# Mutations in a minibinder for an archaeal RNase III domain protein

A tyrosine in a loop, beside a long and partly hydrophobic helix, marked the binding site on the target, an RNase III domain-containing protein from Archaea. All structures and outcomes described here reflect a prediction model's view of the interface rather than laboratory measurements.

Target sequence: MVEIGGYPFNKPELLKQALTTRDYSKQAKDKGEDNVHHQLPMRTLGDKVLSTLLAEHFYRPDISQKELKDLMVPIERRSGLCILAKYLDFTERMFTSDDEKENDKHKGDRVQAETSEAIIAAVLLDSDYYTCSDVVLGWLRKTGQLPRKPILPQNQITPR

Starting 77-residue binder: VNLSEEDRKIARKMLRDRGALLKRLIKEAKTEEEREAVMNLAFIIFSAYFELLGDNEEDSKVLGEVMQEFFRFAKSQ

Folding the sequences together gives this model.
């Protein structure tokens, strides 16, 4: 069973695509392998899906834009995504070009963060938004990146 | 950006579902603070989808329709 972070894929090819760099795909095509899909389309989708699910997760009826962004940014920024990447532990599972592997380019913060985003997109495409949100939030709880209590008090019971 | 047509269909469905969520939240908002919080959420979500879908004519039309529907609905509340 193909899994990552405890999520078992229904369509293992989606995880393979998320783990495949563009340079790997280009190298494979030069060797006569057609249709090797890579992570680039998935990175943007994953980035924006992550923003959406975080905003909805942290949303409270009277939360300010600044407060919401202050909760989201530490998770969405490169360093936050690298923490998630370390938890997911995918580096040795990636499909990277010979050049990338020889020069350790796939171990860099940028590639690690972008691959995490692609993996988020892969979970979405393998399931649905609500499942993807539950899975990703679960990963973020395990890495300690979700506050156990709101940074600001919840205002759900304060009558005026 | 570089999304397949299948991926774009999924993103459009998500966007429509988010539009429905936002309409429900704005309808339930009872104070100006609550209303402002929904507007802030809407701007974050719509900005994300503008970056994701705004480079394609069909997708831009869906985004515009969802945004306009939400803002017209919000104004009527």
């Amino acid at each position: 069973m193909v899994e990552i972070g405890g999520y078992p894929f229904n369509k293992p090819e989606l995880l393979k695509q998320a783990l495949t760099t563009r340079d790997y795909s280009k190298q494979a095509k030069d060797k006569g392998e057609d249709n090797v899909h890579h992570q680039l389309p998935m990175r943007t989708l994953g980035d924006k899906v992550l923003s959406t699910l975080l905003a909805e997760h942290f949303y409270r009826p009277d939360i300010s834009q600044k407060e919401l962004k202050d909760l989201m940014v530490p998770i969405e920024r490169r360093s936050g995504l690298c923490i998630l990447a370390k938890y997911l532990d995918f580096t040795e599972r990636m499909f990277t070009s010979d050049d990338e592997k020889e020069n350790d380019k796939h171990k860099g913060d940028r590639v690690q963060a972008e691959t995490s985003e692609a993996i988020i997109a892969a979970v979405l495409l393998d399931s649905d938004y609500y499942t993807c949100s539950d899975v990703v939030l679960g990963w973020l709880r395990k890495t300690g990146q979700l506050p156990r209590k709101p940074i600001l008090p919840q205002n759900q019971i304060t009558p005026r | 950006v570089n999304l397949s047509e299948e991926d774009r269909k999924i993103a459009r469905k998500m966007l429509r579902d988010r539009g429905a969520l936002l309409k429900r939240l704005i309808k339930e908002a009872k104070t100006e603070e609550e209303r402002e919080a929904v507007m802030n959420l809407a701007f974050i979500i719509f900005s994300a989808y503008f970056e994701l879908l705004g480079d394609n004519e069909e997708d831009s039309k869906v985004l515009g329709e969802v945004m306009q529907e939400f803002f017209r609905f919000a104004k009527s509340q």

That tyrosine, target Tyr59, met both helix 1 and helix 2 of the binder. Each mutant was compared with the baseline, the best design up to that point.

## Around the target's Tyr59 and Tyr130

With tyrosine in place of Asp17 in binder helix 1, predicted affinity fell sharply. The aspartate had made no consistent target contact, yet the mutant could not be docked with confidence. Lost contacts therefore did not explain the result.

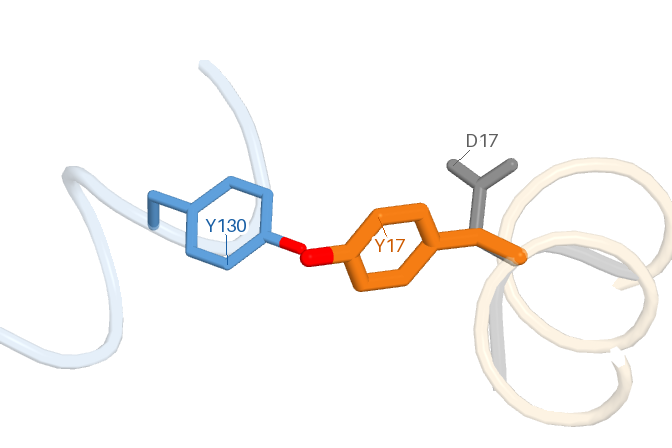
Tyrosine in place of Asp17, overlaid on the baseline pose near target Tyr130, with the old side chain gray, the new one orange and target residues blue. Throughout, dashed lines are the polar contacts of just the one model drawn; the text goes by what most predictions agree on, which may be fewer bonds.

As a result of glutamine in place of Leu41 in helix 2, computed affinity decreased greatly. The leucine had rested against target Ala55 and Tyr59, and no reliable pose emerged without it. A polar amide probably suited this methyl group and aromatic ring poorly.

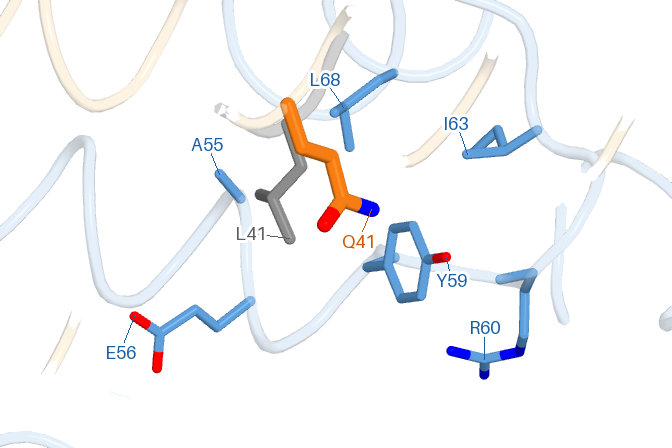
Glutamine in place of Leu41, overlaid on the baseline pose beside target Ala55, Glu56 and Tyr59.

The mutant with asparagine in place of Phe43, also in helix 2, had increased predicted affinity. Neither side chain touched the target consistently, so the contacts offered no explanation. This mutant became the baseline.

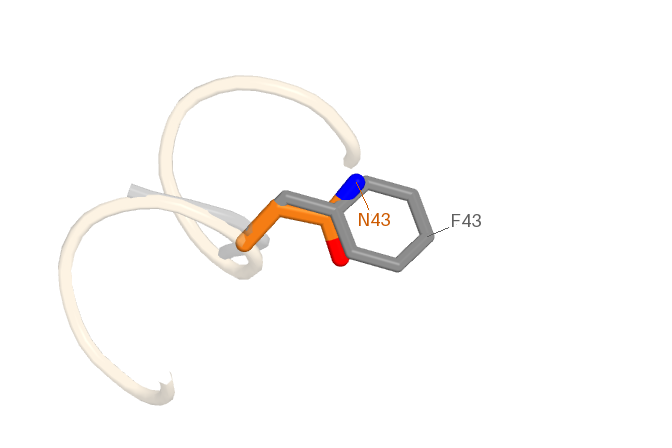
Asparagine in place of Phe43, with no target residue near enough to be drawn.

According to the prediction, lysine in place of Leu41 made the binder much worse at holding the target. The packing against target Ala55 and Tyr59 gave way to an uncertain pose. As with glutamine, the likely cost was a polar group in a hydrophobic contact, despite the nearby negative charge of target Glu56.

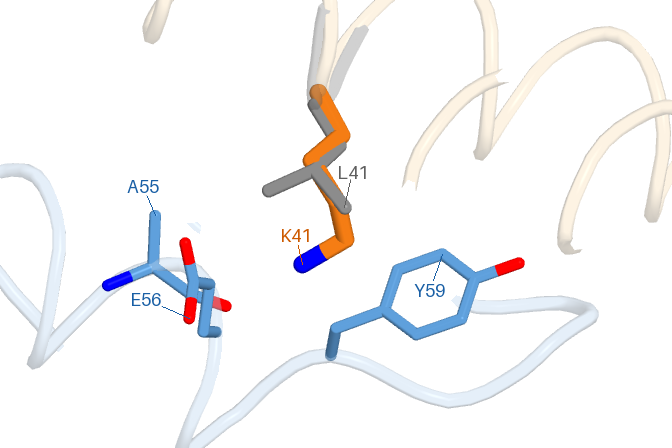
Lysine in place of Leu41, overlaid on the baseline pose beside target Ala55, Glu56 and Tyr59.

## The target's leucine pair and long helix

Once aspartate in place of Asn2 and glutamate in place of Ile10 were introduced, the modelled interaction was severely undermined. Asn2, in the binder's N-terminal loop, had only grazed target Pro41, whereas Ile10 in helix 1 had lain against target Leu124 and Leu125. No dependable pose remained. A charge against these leucines was a plausible cause, but the mutations were not separated.

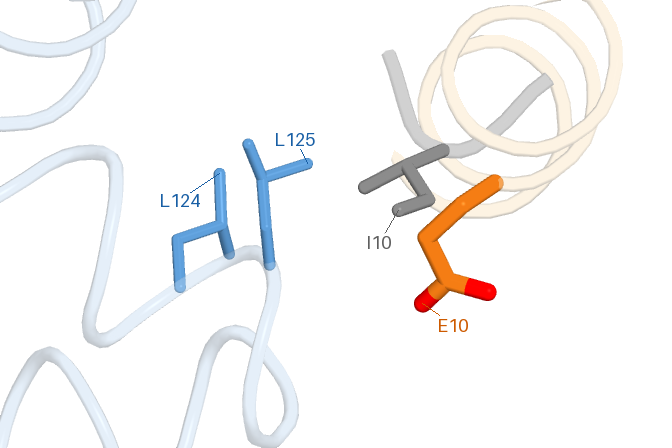
Glutamate in place of Ile10, beside target Leu124 and Leu125.

With tyrosine in place of Ile45 in helix 2, affinity was expected to stay about the same. The isoleucine had just reached target Thr52 and Glu56; the tyrosine packed against both and hydrogen-bonded to Glu56. Binder Glu34 and Ala37 also gained contacts with target Asp62 and Tyr59, respectively. The added contacts brought no clear benefit, and Ile45 was retained.

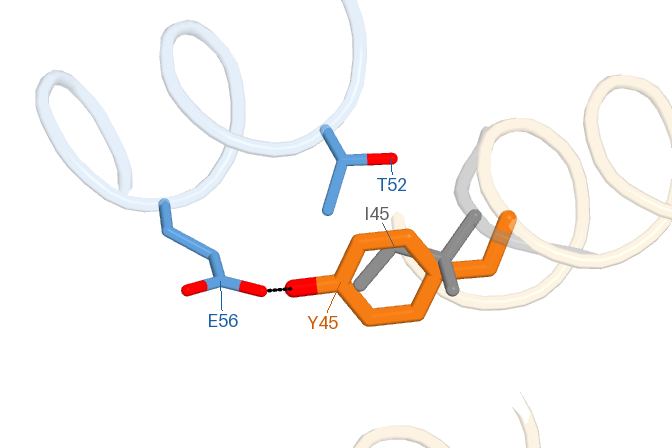
Tyrosine in place of Ile45, beside target Thr52 and Glu56.

As a result of phenylalanine in place of Met14 and arginine in place of Leu41, predicted affinity dropped steeply. Met14 in helix 1 had contacted target Leu124 and Tyr129, and Leu41 had covered target Ala55 and Tyr59. The mutant had no convincing pose. Arginine fitted the pattern of polar substitutions at position 41, but the phenylalanine's contribution remained unknown.

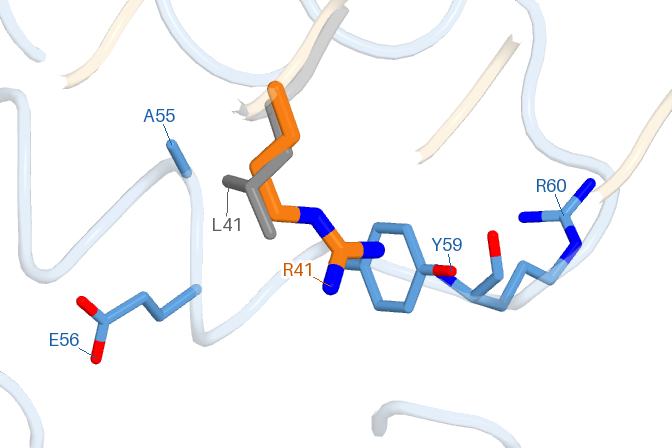
Arginine in place of Leu41, overlaid on the baseline pose beside target Ala55, Glu56, Tyr59 and Arg60.

The mutant with glycine in place of Met14 roughly maintained its computed affinity. Glycine, which has no side chain, lost the contacts with target Leu124 and Tyr129. However, the binder adopted a different pose, so the result did not establish that those contacts were dispensable in the original one. Met14 was kept.

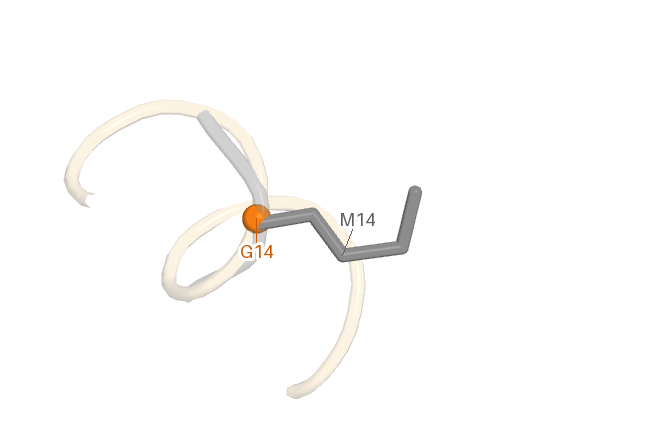
Glycine in place of Met14, with the earlier binder overlaid on the new pose and no target residue near enough to be drawn.

According to the prediction, asparagine in place of Ala48 in helix 2 made the binder better at holding the target. The alanine had packed against target Lys48. Asparagine preserved that contact and added hydrogen bonds to target Ser51 and Thr52. An amide can both donate and accept hydrogen bonds, which probably suited these neighboring hydroxyl-bearing residues. The mutation joined Asn43 in the baseline.

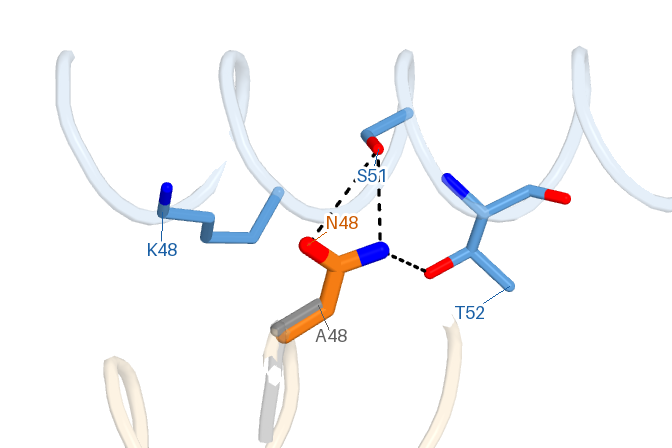
Asparagine in place of Ala48, beside target Lys48, Ser51 and Thr52.

Once glutamine in place of Asp7 and valine in place of Phe73 were introduced, the modelled interaction was largely preserved. Position 7 in helix 1 lay against target Leu125 before and after the change. Position 73 in helix 3 made no regular target contact with either side chain. The pair was not adopted.

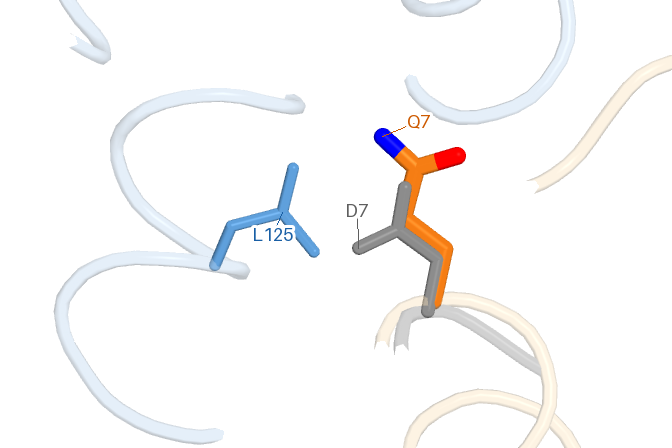
Glutamine in place of Asp7 in the double mutant, beside target Leu125.

With glutamine in place of Asp7 alone, affinity was expected to stay near the baseline. The contact with target Leu125 persisted, suggesting that it did not depend on a negative charge. Asp7 was retained.

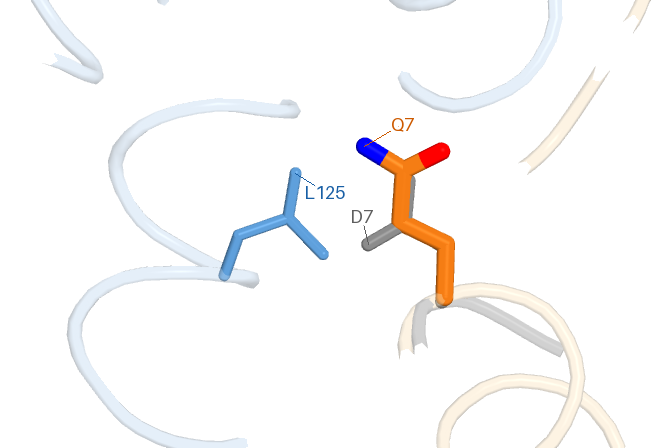
Glutamine in place of Asp7 in the single mutant, beside target Leu125.

## The two ends of the site

As a result of leucine in place of Ala37 and tryptophan in place of Leu52, predicted affinity decreased greatly. Toward opposite ends of helix 2, Ala37 had fitted against Asp62 and Ile63 of the target's loop, and Leu52 against target Thr44, Leu45 and Lys48. The mutant could not be placed reliably. Both side chains grew, so crowding at either position could have been responsible.

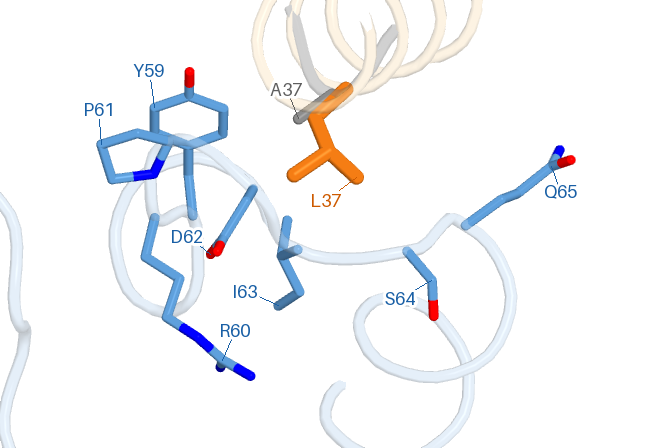
Leucine in place of Ala37, overlaid on the baseline pose beside the target segment from Tyr59 to Gln65.

The mutant with methionine in place of Val38 in helix 2 had far lower computed affinity. Valine had packed against target Tyr59, which the methionine only brushed. A new hydrogen bond from binder Arg18 to target Tyr130 did not compensate. The compact, branched valine probably fitted the ring better than a long, flexible chain.

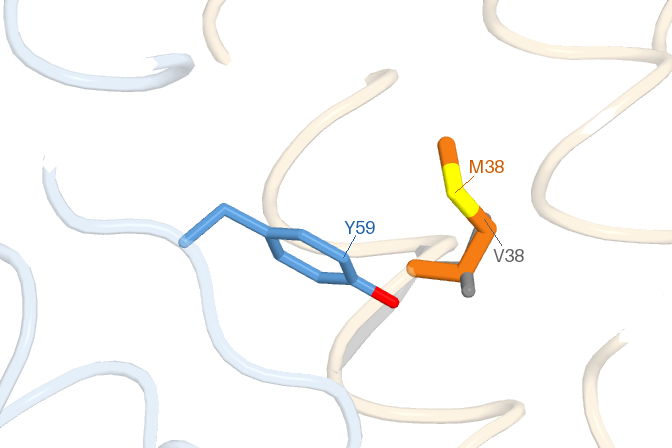
Methionine in place of Val38, beside target Tyr59.

According to the prediction, tyrosine in place of Asn2 made the binder worse at holding the target. Both side chains made only marginal contact with target Pro41, so the contacts did not account for the decline. Asn2 stayed.

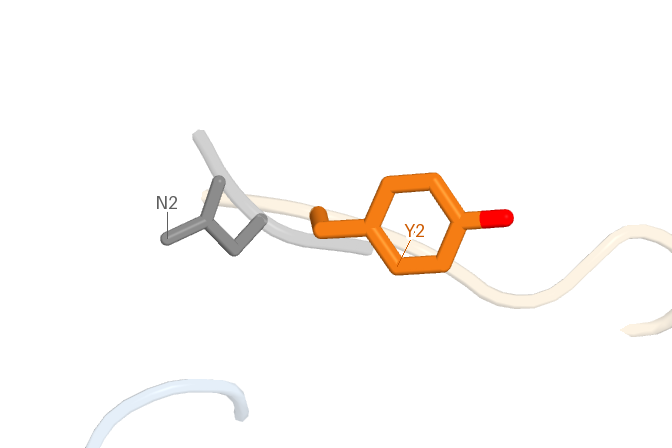
Tyrosine in place of Asn2, with no target residue near enough to be drawn.

## Binder helix 1 and the target's Tyr129

Once isoleucine in place of Met14 was introduced, the modelled interaction was about as strong as in the baseline. Isoleucine, similarly hydrophobic, kept the packing against target Leu124 and Tyr129. Binder Arg18 gained contact with target Thr52 and a hydrogen bond to target Tyr130, while binder Glu51 formed a salt bridge with target Lys48. These additions gave no clear advantage, and the baseline stood.

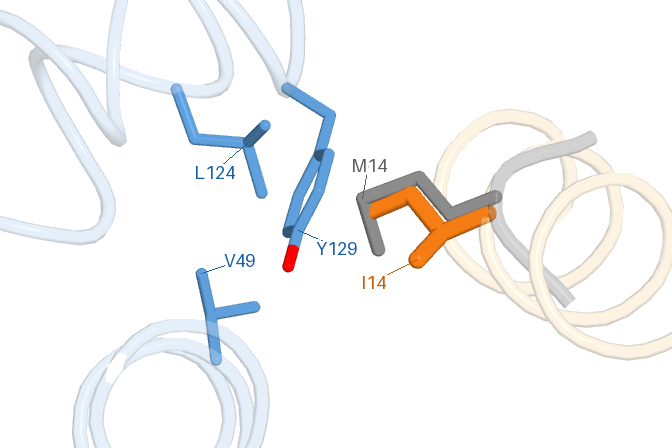
Isoleucine in place of Met14, beside target Val49, Leu124 and Tyr129.

With leucine in place of Arg18 in helix 1, affinity was expected to fall substantially. The arginine had lain against target Glu56 and Tyr129 and formed a salt bridge with the glutamate. The mutant had no trustworthy pose, probably because leucine offered neither the reach nor the positive charge to pair with that carboxylate.

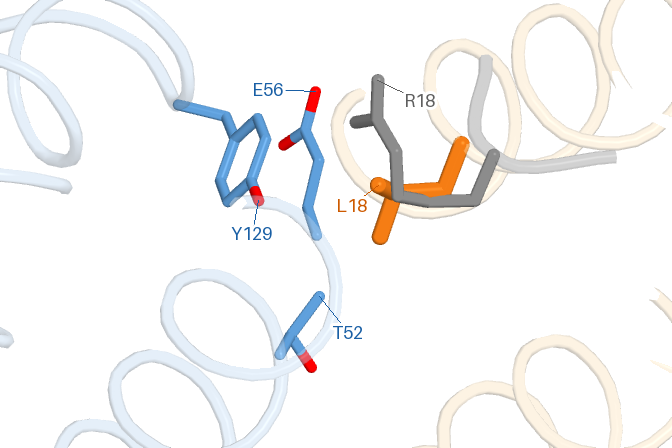
Leucine in place of Arg18, overlaid on the baseline pose beside target Thr52, Glu56 and Tyr129.

## Binder helix 2 along the target's loop and Gln65

As a result of tyrosine in place of Glu34 and phenylalanine in place of Ala37, computed affinity fell sharply. Glu34 had contacted target Pro61 and Asp62, and Ala37 target Asp62 and Ile63. The pose became uncertain. The loop may have left too little room for aromatic rings, although neither mutation was tested alone.

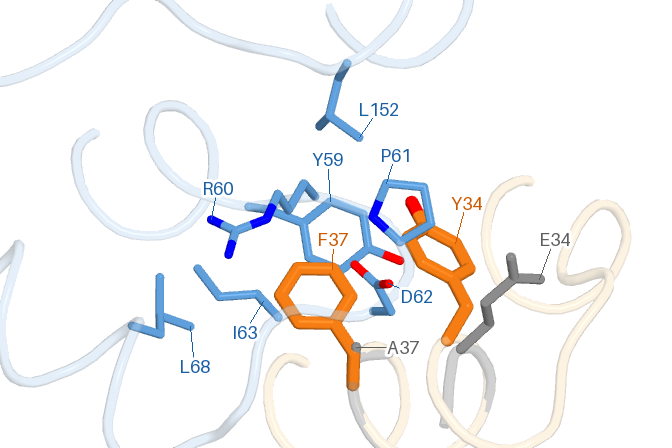
Tyrosine in place of Glu34 and phenylalanine in place of Ala37, overlaid on the baseline pose beside the target loop from Tyr59 to Ile63.

The mutant with alanine in place of Asn40 and phenylalanine in place of Tyr49 had increased predicted affinity. Position 40 still packed against target Gln65, position 49 still only skimmed target Thr52, and binder Met14 gained contact with target Val49. Alanine favors helices more than asparagine does, and phenylalanine lacks a hydroxyl that can be costly to bury, but neither could be credited individually. Both were carried forward.

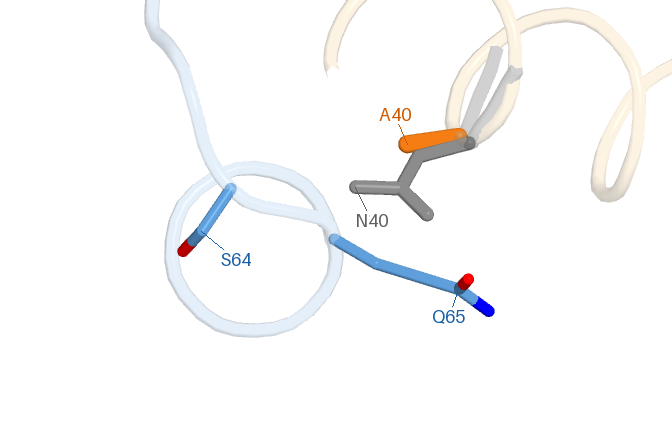
Alanine in place of Asn40, beside target Ser64 and Gln65.

## The resulting design

The best design overall carried Ala40, Asn43, Asn48 and Phe49. Its interface was modelled with confidence, and its predicted binding was far better than that of the starting design.

Final sequence: VNLSEEDRKIARKMLRDRGALLKRLIKEAKTEEEREAVMALANIIFSNFFELLGDNEEDSKVLGEVMQEFFRFAKSQ

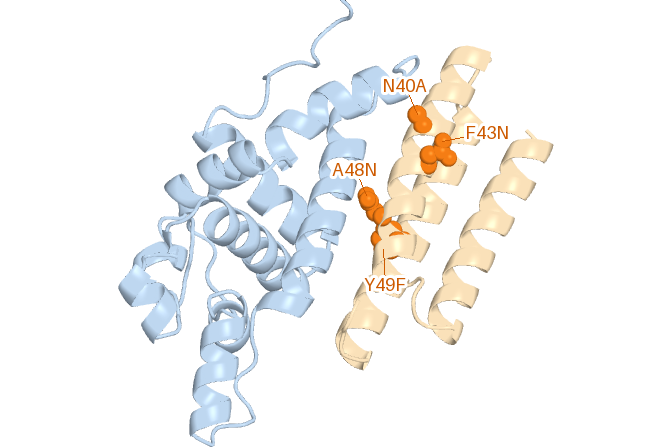
The final complex, with the target pale blue, the binder pale orange and the side chains that differ from the start shown as orange spheres.

## What the target wanted from a binder

The predictions favored hydrophobic packing around target Ala55 and Tyr59, supplied by binder Leu41 and a compact Val38. They also favored well-placed polar partners along the target's helix: binder Arg18 for target Glu56, and binder Asn48 for target Ser51 and Thr52. Asn43 and the Ala40–Phe49 pair were preferred for less certain reasons.

Binder Ile10, Ile44 and Leu52 extended the hydrophobic face, and the small Ala37 fitted against the target's loop. Evidence for these was weaker, since Ile44 was never varied and the others changed only in double mutants. Position 14 accepted methionine or isoleucine against target Leu124 and Tyr129, and position 7 accepted aspartate or glutamine.

The predictions argued against polar or charged side chains at binder position 41, loss of the positive charge at 18, methionine at 38, and tyrosine at 2 or 17. More tentatively, they disfavored a negative charge at 10 and added bulk at 34, 37 or 52.